Scientist: The target is a helix-turn-helix multiple antibiotic resistance protein from Bacteroidia: MIKVTEREIFEILSGKISGAINRTVLKAFAQEGLDITTEQWTVLSCLWDKDKIIQQDICDLTQKDKPSVTRLIDNLEKKKLVRRESDPADRRNNLIHLTPRGTALKQKTTDVVHSIVNHVLEGISDKELIGAKNVLLQIMHNLREY

The starting design is a 78-residue minibinder: AEFPKGVDGSTPEDVNRLLAFKMELYVENGGSIVDARREFVRRMKENGVRLASDTYDEFLSRFLTLALIHDYLERRAQ

Co-folded model of the target and the binder:
């Protein structure tokens, strides 16, 4: 058995595992018929946290240019997940807010993620999981100190 | 949370360190996606670090996935 250094274990855990889980989540969204792209999910996450934000804030939060965000918002509006209105206080701003269908999608995406996490954790005891969490938190702290 | 030293965003290791930093911001900001993202963008700008656009799209979704995993594990522990 080849002994892997703690650093190599850490790179595998933080990068490869998080990437693999993320790809599984996105595949599961498609399989569950949620009909959203990765980019749409990242925009919706801003609104699920703080609804009724201006479009420029979405550009800033996602670091996407205005035409790209406009296109994403247009597609979300076509899917009836968001609606757009001019800010009455500042006509240069578009105010973006969730529809009831867009609000409900938060729980559907959350349920998919939780189902995948639950499956991935099969055969791992709570004690092992808490230990792994503490290891990862310490590693994150140590990386900040490097 | 302190910004990672010596990071320019050009390698997978740099991206992973930035992701870990953003997760620390998420926890520090009470589990707010928007507040963590806002502070992360500010700290990236302050430190002159940028991610390539295709790397950044994946980075955004990886952060969301990790945030939801963190929230799930916190609830499970209660």

How does it sit?

Colleague: Binder helix 2 meets the target around Cys46, Asp49 and Leu61, while helix 3 runs past target Asn22 and Trp41 toward Val113 and Val117. None of these binders has been made or tested, so structures and outcomes alike are predictions.

Scientist: In the first trial, do Thr65 to Ser and Leu68 to Gln improve or spoil binding?

Colleague: They are predicted to spoil it badly. In the parent sequence, Thr65 packs and hydrogen-bonds with target Asn22, and Leu68 rests on target Val113. Both mutations reduce nonpolar surface, but the variant has no reliable pose, and this trial cannot separate them.

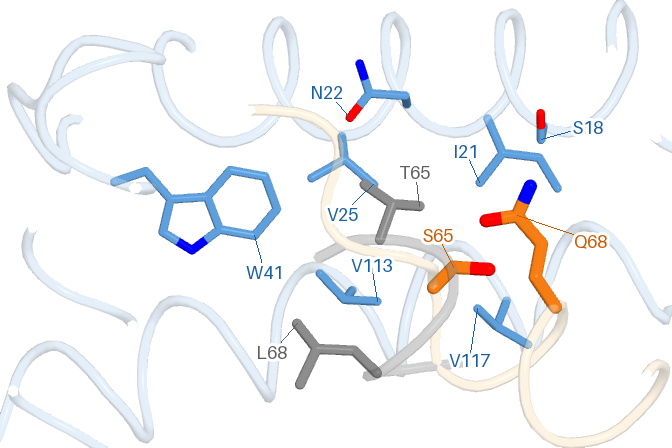
Thr65 to Ser and Leu68 to Gln are overlaid on the earlier pose near target Asn22 and Val113, with old side chains gray, new ones orange and target residues blue. Dashes in these pictures mark polar contacts in a single prediction; the description keeps to bonds found in a majority of the models.

Scientist: How do Lys5 to Ile and Tyr56 to Leu change binding?

Colleague: They sharply erode predicted binding, leaving the placement uncertain. Binder Lys5 lies in a loop without lasting target contact, whereas Tyr56 in helix 3 leans on target Thr62 and Gln63. Losing that broad ring is a plausible but unproven cause.

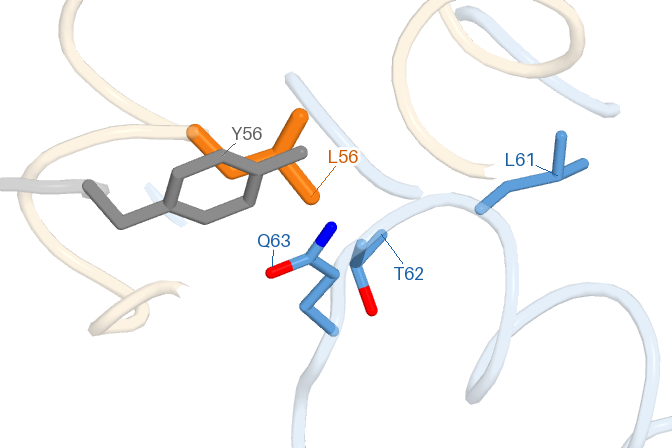
Tyr56 to Leu is overlaid on the earlier pose beside target Thr62 and Gln63.

Scientist: Does Asn16 to Arg give better affinity than the parent sequence?

Colleague: No, much poorer predicted affinity. Asn16 in binder helix 1 only grazes target Ser14 and Gly15. A long, positive side chain may fit badly there, though no dependable pose shows why.

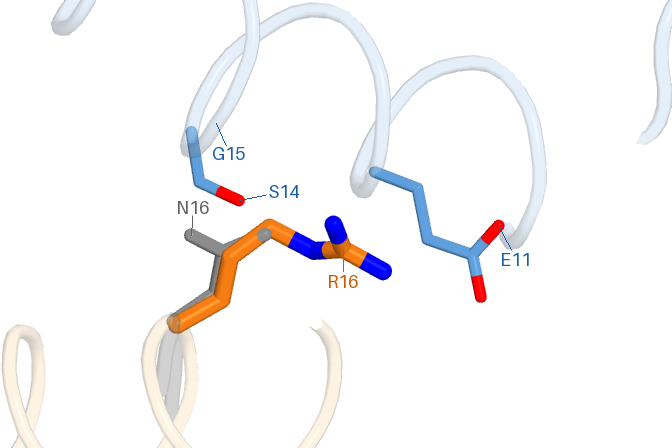
Asn16 to Arg is overlaid on the earlier pose near target Glu11, Ser14 and Gly15.

Scientist: How does Leu64 to Pro stack up?

Colleague: Far behind in the predictions, with no convincing pose. Binder Leu64 sits against target Trp41 and Ser45. Proline lacks a backbone amide hydrogen, so it probably distorts helix 3 as well as removing that packing.

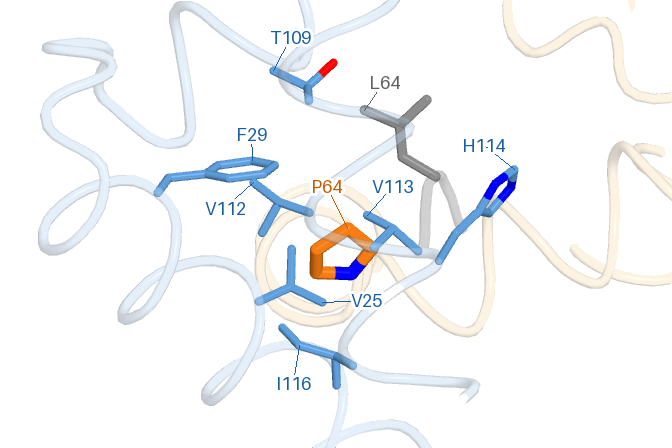
Leu64 to Pro is overlaid on the earlier pose, with target Val25, Phe29 and Val113 drawn.

Scientist: Is Glu24 to Asp with Val34 to Ile an upgrade or a downgrade?

Colleague: A large predicted downgrade. Glu24 in binder helix 1 forms a salt bridge with target Arg144, and Val34 in helix 2 nestles among target Cys46, Asp49, Lys50 and Leu61. Aspartate might fall short or isoleucine might crowd its niche, but no trustworthy pose distinguishes these possibilities.

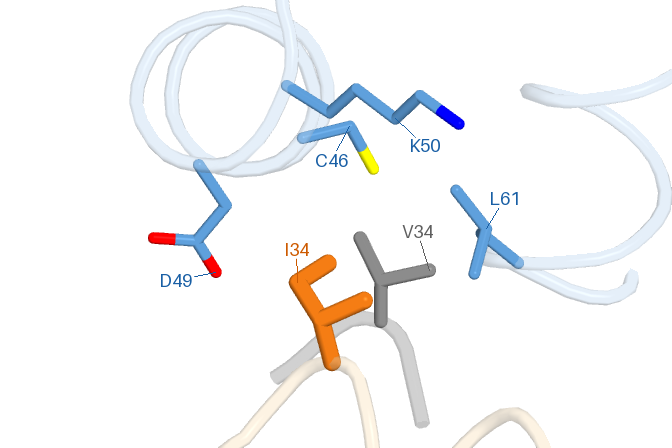
Val34 to Ile is shown among target Cys46, Asp49, Lys50 and Leu61.

Scientist: In what direction, if any, do Asn16 to Asp and Arg37 to Met move binding?

Colleague: Steeply upward, as computed, and both enter the parent sequence. In binder helix 2, Arg37 touches target Cys46 and hydrogen-bonds to target Ser45 and the Thr42 backbone. Met37 gives up those bonds and packs against target Cys46 and Leu61, suggesting this patch suits a flexible, nonpolar chain. Binder Asp16 merely brushes target Gly15, but neither mutation can claim the gain alone.

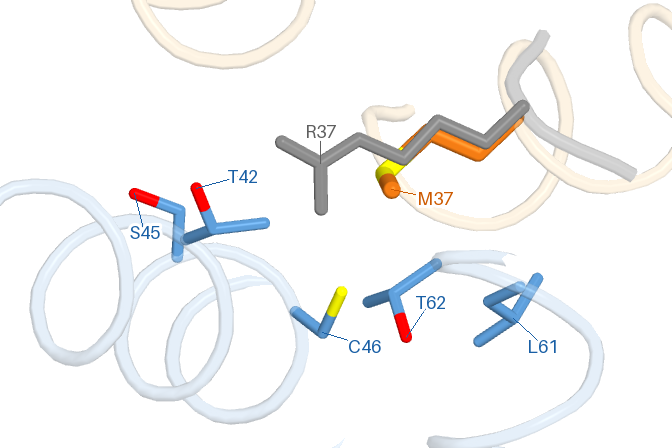
Arg37 to Met is shown with target Thr42, Ser45, Cys46 and Leu61.

Scientist: Does Val34 to Glu tend to improve or spoil that design?

Colleague: It spoils modelled binding severely, and no pose is credible. Glutamate would put a negative charge in valine's snug niche beside target Asp49, where repulsion and partial burial could both be costly.

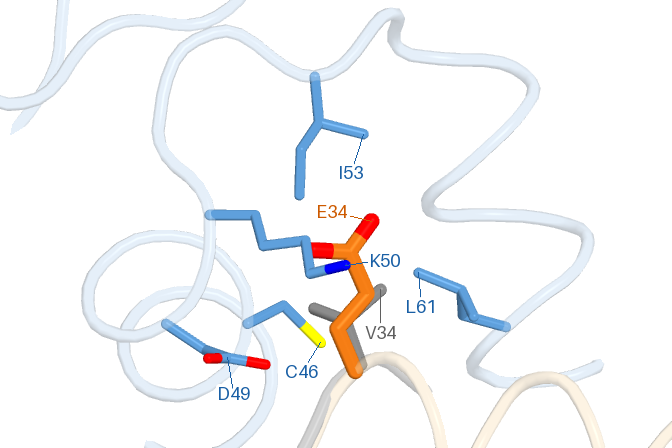
Val34 to Glu is overlaid on the earlier pose near target Asp49, Lys50 and Leu61.

Scientist: Briefly, what does Leu68 to Phe do?

Colleague: It greatly erodes predicted binding. The ring keeps leucine's contact with target Val113 and adds Val117, but binder Ser61 loses target Trp41. The bulk may disturb how helix 3 sits.

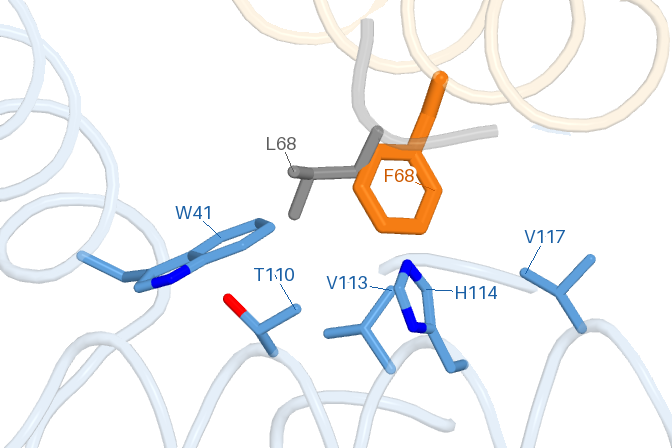
Leu68 to Phe is shown near target Trp41, Val113 and Val117.

Scientist: Do Arg38 to Asp and Val41 to Ser give better affinity?

Colleague: No, far poorer computed affinity. Binder Arg38 lies near the similarly charged target Lys50, and Val41 packs against target Gln63. Their replacements only skim the target around Leu61, and binder Ala20 loses target Met140. Lost helix 2 packing may outweigh any relief from repulsion.

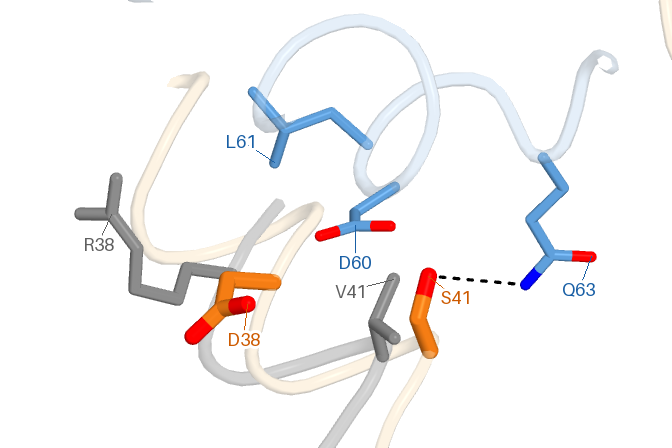
Arg38 to Asp and Val41 to Ser are shown with target Asp60, Leu61 and Gln63.

Scientist: How does Leu19 to Met with Asp35 to Gly compare with the parent sequence?

Colleague: Far behind on predicted binding. Binder position 19 loses a faint touch on target Ser18, and position 35 loses its salt bridge to target Lys50. Binder Val34, Val41 and Ile69 also shed contacts. Glycine may loosen helix 2, though its effect isn't isolated.

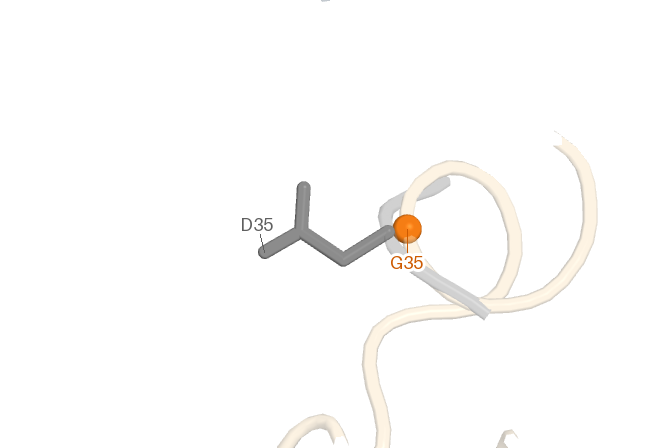
Asp35 to Gly is shown with the old binder overlaid on the new pose and no target residue close enough to draw.

Scientist: Upgrade or downgrade for Ser61 to His with Leu64 to Tyr?

Colleague: A big predicted downgrade. His61 keeps serine's contacts with target Asn22 and Trp41 and adds Leu26 and Thr38. Tyr64 keeps target Ser45 but trades Trp41 and Thr42 for Trp48, and binder Thr65 stops packing against target Asn22. Two rings may overfill this face of helix 3.

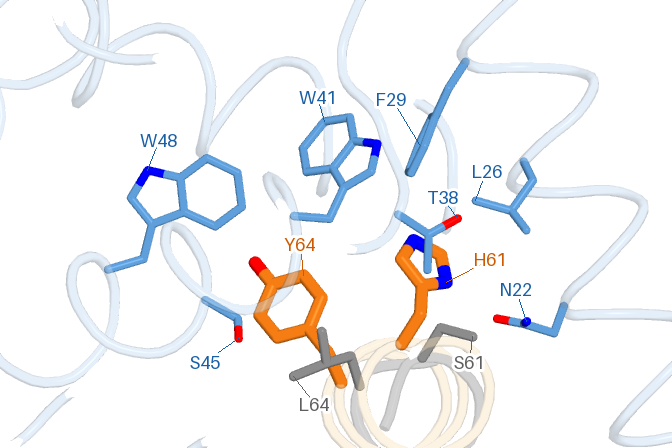
Ser61 to His and Leu64 to Tyr are shown with target Asn22, Trp41, Ser45 and Trp48.

Scientist: Which way, if any, does Ile33 to Val move binding?

Colleague: Predicted binding stays about put, and the parent sequence is unchanged. This helix 2 position keeps its packing and backbone hydrogen bond with target Asp49, and valine also meets target Ser45. Binder Ala20 and Glu24 lose their respective links to target Met140 and Arg144, apparently at little cost.

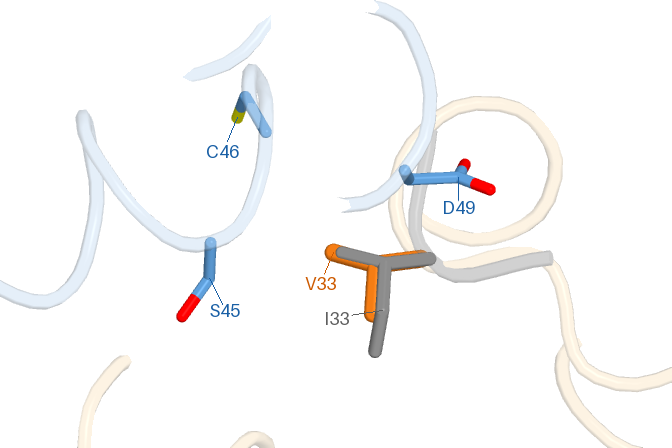
Ile33 to Val is shown beside target Ser45, Cys46 and Asp49.

Scientist: Does Leu68 to Gln alone improve or spoil binding?

Colleague: It improves predicted binding and joins the parent sequence. Glutamine keeps target Val113 and adds Thr110, although those same Ala20 and Glu24 links drop out. A slim chain with a polar tip may suit this partly polar patch. That casts suspicion on Thr65 to Ser in the first trial, though the parent sequence differs there.

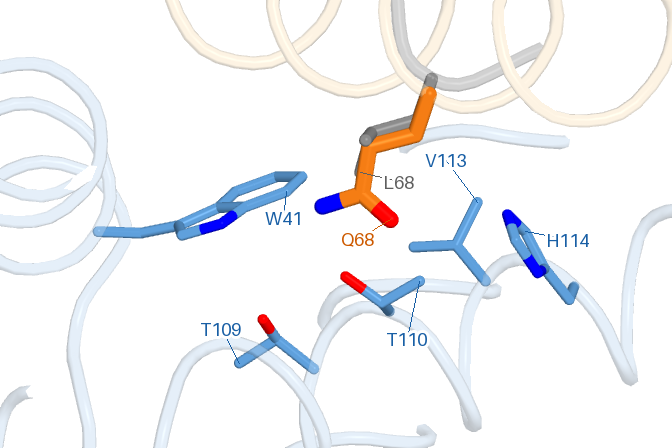
Leu68 to Gln is shown near target Thr110, Val113 and His114.

Scientist: How does Met37 to Ile change binding?

Colleague: It erodes modelled binding heavily, leaving no reliable pose. Binder Met37 now spans target Cys46, Leu61 and Thr62. Isoleucine is also nonpolar but shorter and branched, so reach and shape probably matter.

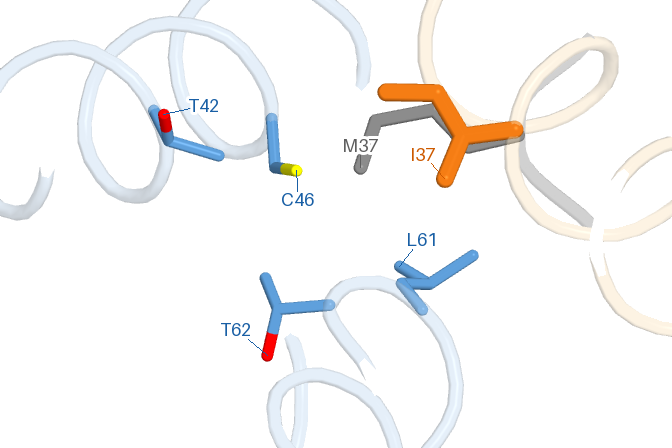
Met37 to Ile is overlaid on the earlier pose near target Cys46, Leu61 and Thr62.

Scientist: Does Ser61 to Trp give better affinity?

Colleague: No, much poorer expected affinity. Tryptophan reaches target Leu26 and hydrogen-bonds to target Thr38, but gives up serine's bond to target Asn22. The binder shifts, perhaps to fit the ring, and its Met37 and Val41 lose target Thr62 and Gln63 respectively.

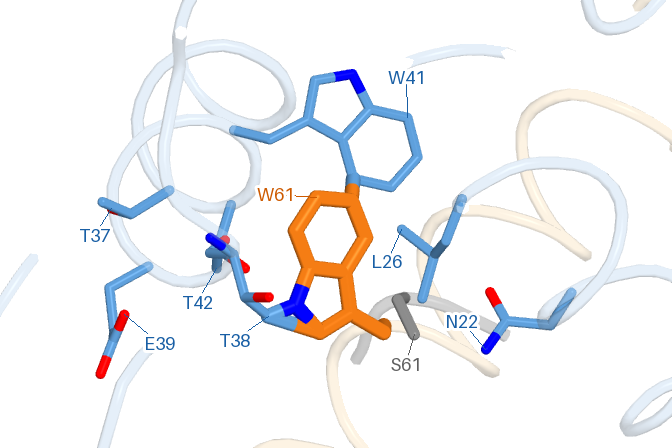
Ser61 to Trp is shown among target Asn22, Leu26, Thr38 and Trp41.

Scientist: How does Thr65 to Phe stack up?

Colleague: Far behind the parent sequence, as predicted. The ring touches target Ile21, Val25 and Val113 but cannot make threonine's hydrogen bond to target Asn22. Binder Glu58 also loses its salt bridge to target Arg23, and binder Arg62 and Ile69 lose packing, suggesting that helix 3 sits less well.

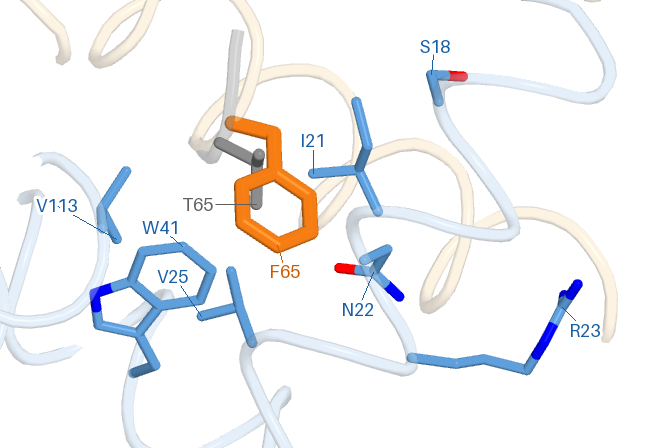
Thr65 to Phe is shown with target Ile21, Asn22, Val25 and Val113.

Scientist: Is Arg43 to Phe with Tyr72 to Phe an upgrade or a downgrade?

Colleague: Neither; it is a predicted sideways move and isn't kept. Binder position 43 in helix 2 makes no stable target contact either way. In helix 3, Phe72 retains target His114 and Val117 and packs against target Asn118 instead of hydrogen-bonding to it. The hydroxyl seems dispensable, though new contacts from binder Glu2, Ala20 and Leu66 could be compensating.

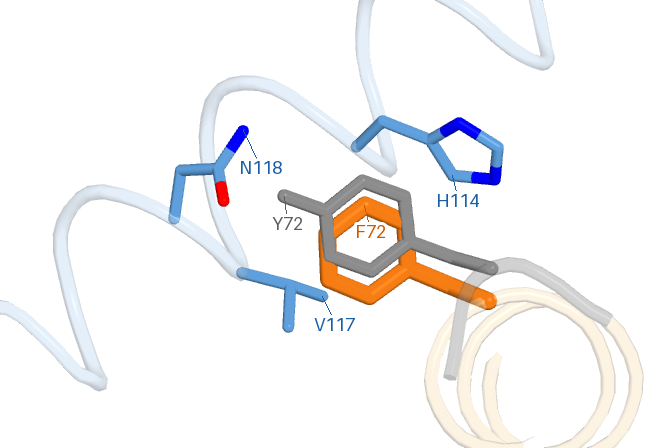
Tyr72 to Phe is shown beside target His114, Val117 and Asn118.

Scientist: Which design is best overall?

Colleague: The one carrying Asn16 to Asp, Arg37 to Met and Leu68 to Gln, predicted to bind far better than the start, with a confidently modelled interface: AEFPKGVDGSTPEDVDRLLAFKMELYVENGGSIVDAMREFVRRMKENGVRLASDTYDEFLSRFLTLAQIHDYLERRAQ

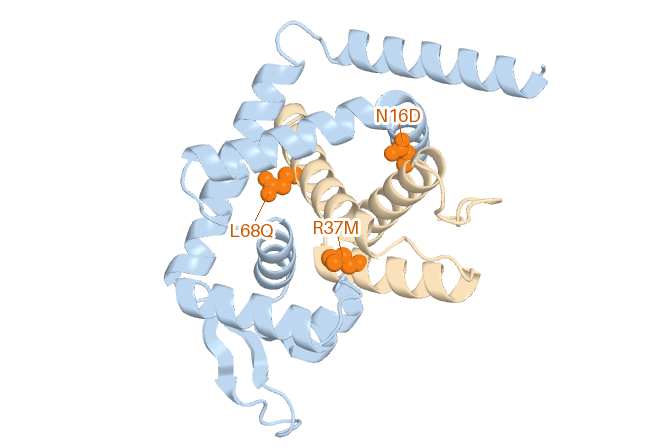
The final complex shows the target in pale blue and the binder in pale orange, with side chains that differ from the start as orange spheres.

Scientist: What does this target want from a binder?

Colleague: On binder helix 2, the predictions favor isoleucine or valine at 33 and compact Val34 beside target Asp49, with Asp35 pairing with target Lys50. Flexible Met37, gained together with Asp16, covers target Cys46 and Leu61, and Val41 meets target Gln63.

On helix 3, they favor small, polar Ser61 and Thr65 bonding to target Asn22, Leu64 against target Trp41, Gln68 by target Thr110, and aromatic rings at 56 and 72.

They argue against bulky rings at binder positions 61, 65 and 68, even when these add contacts, and against arginine at 16, glutamate at 34, isoleucine at 37 and proline at 64.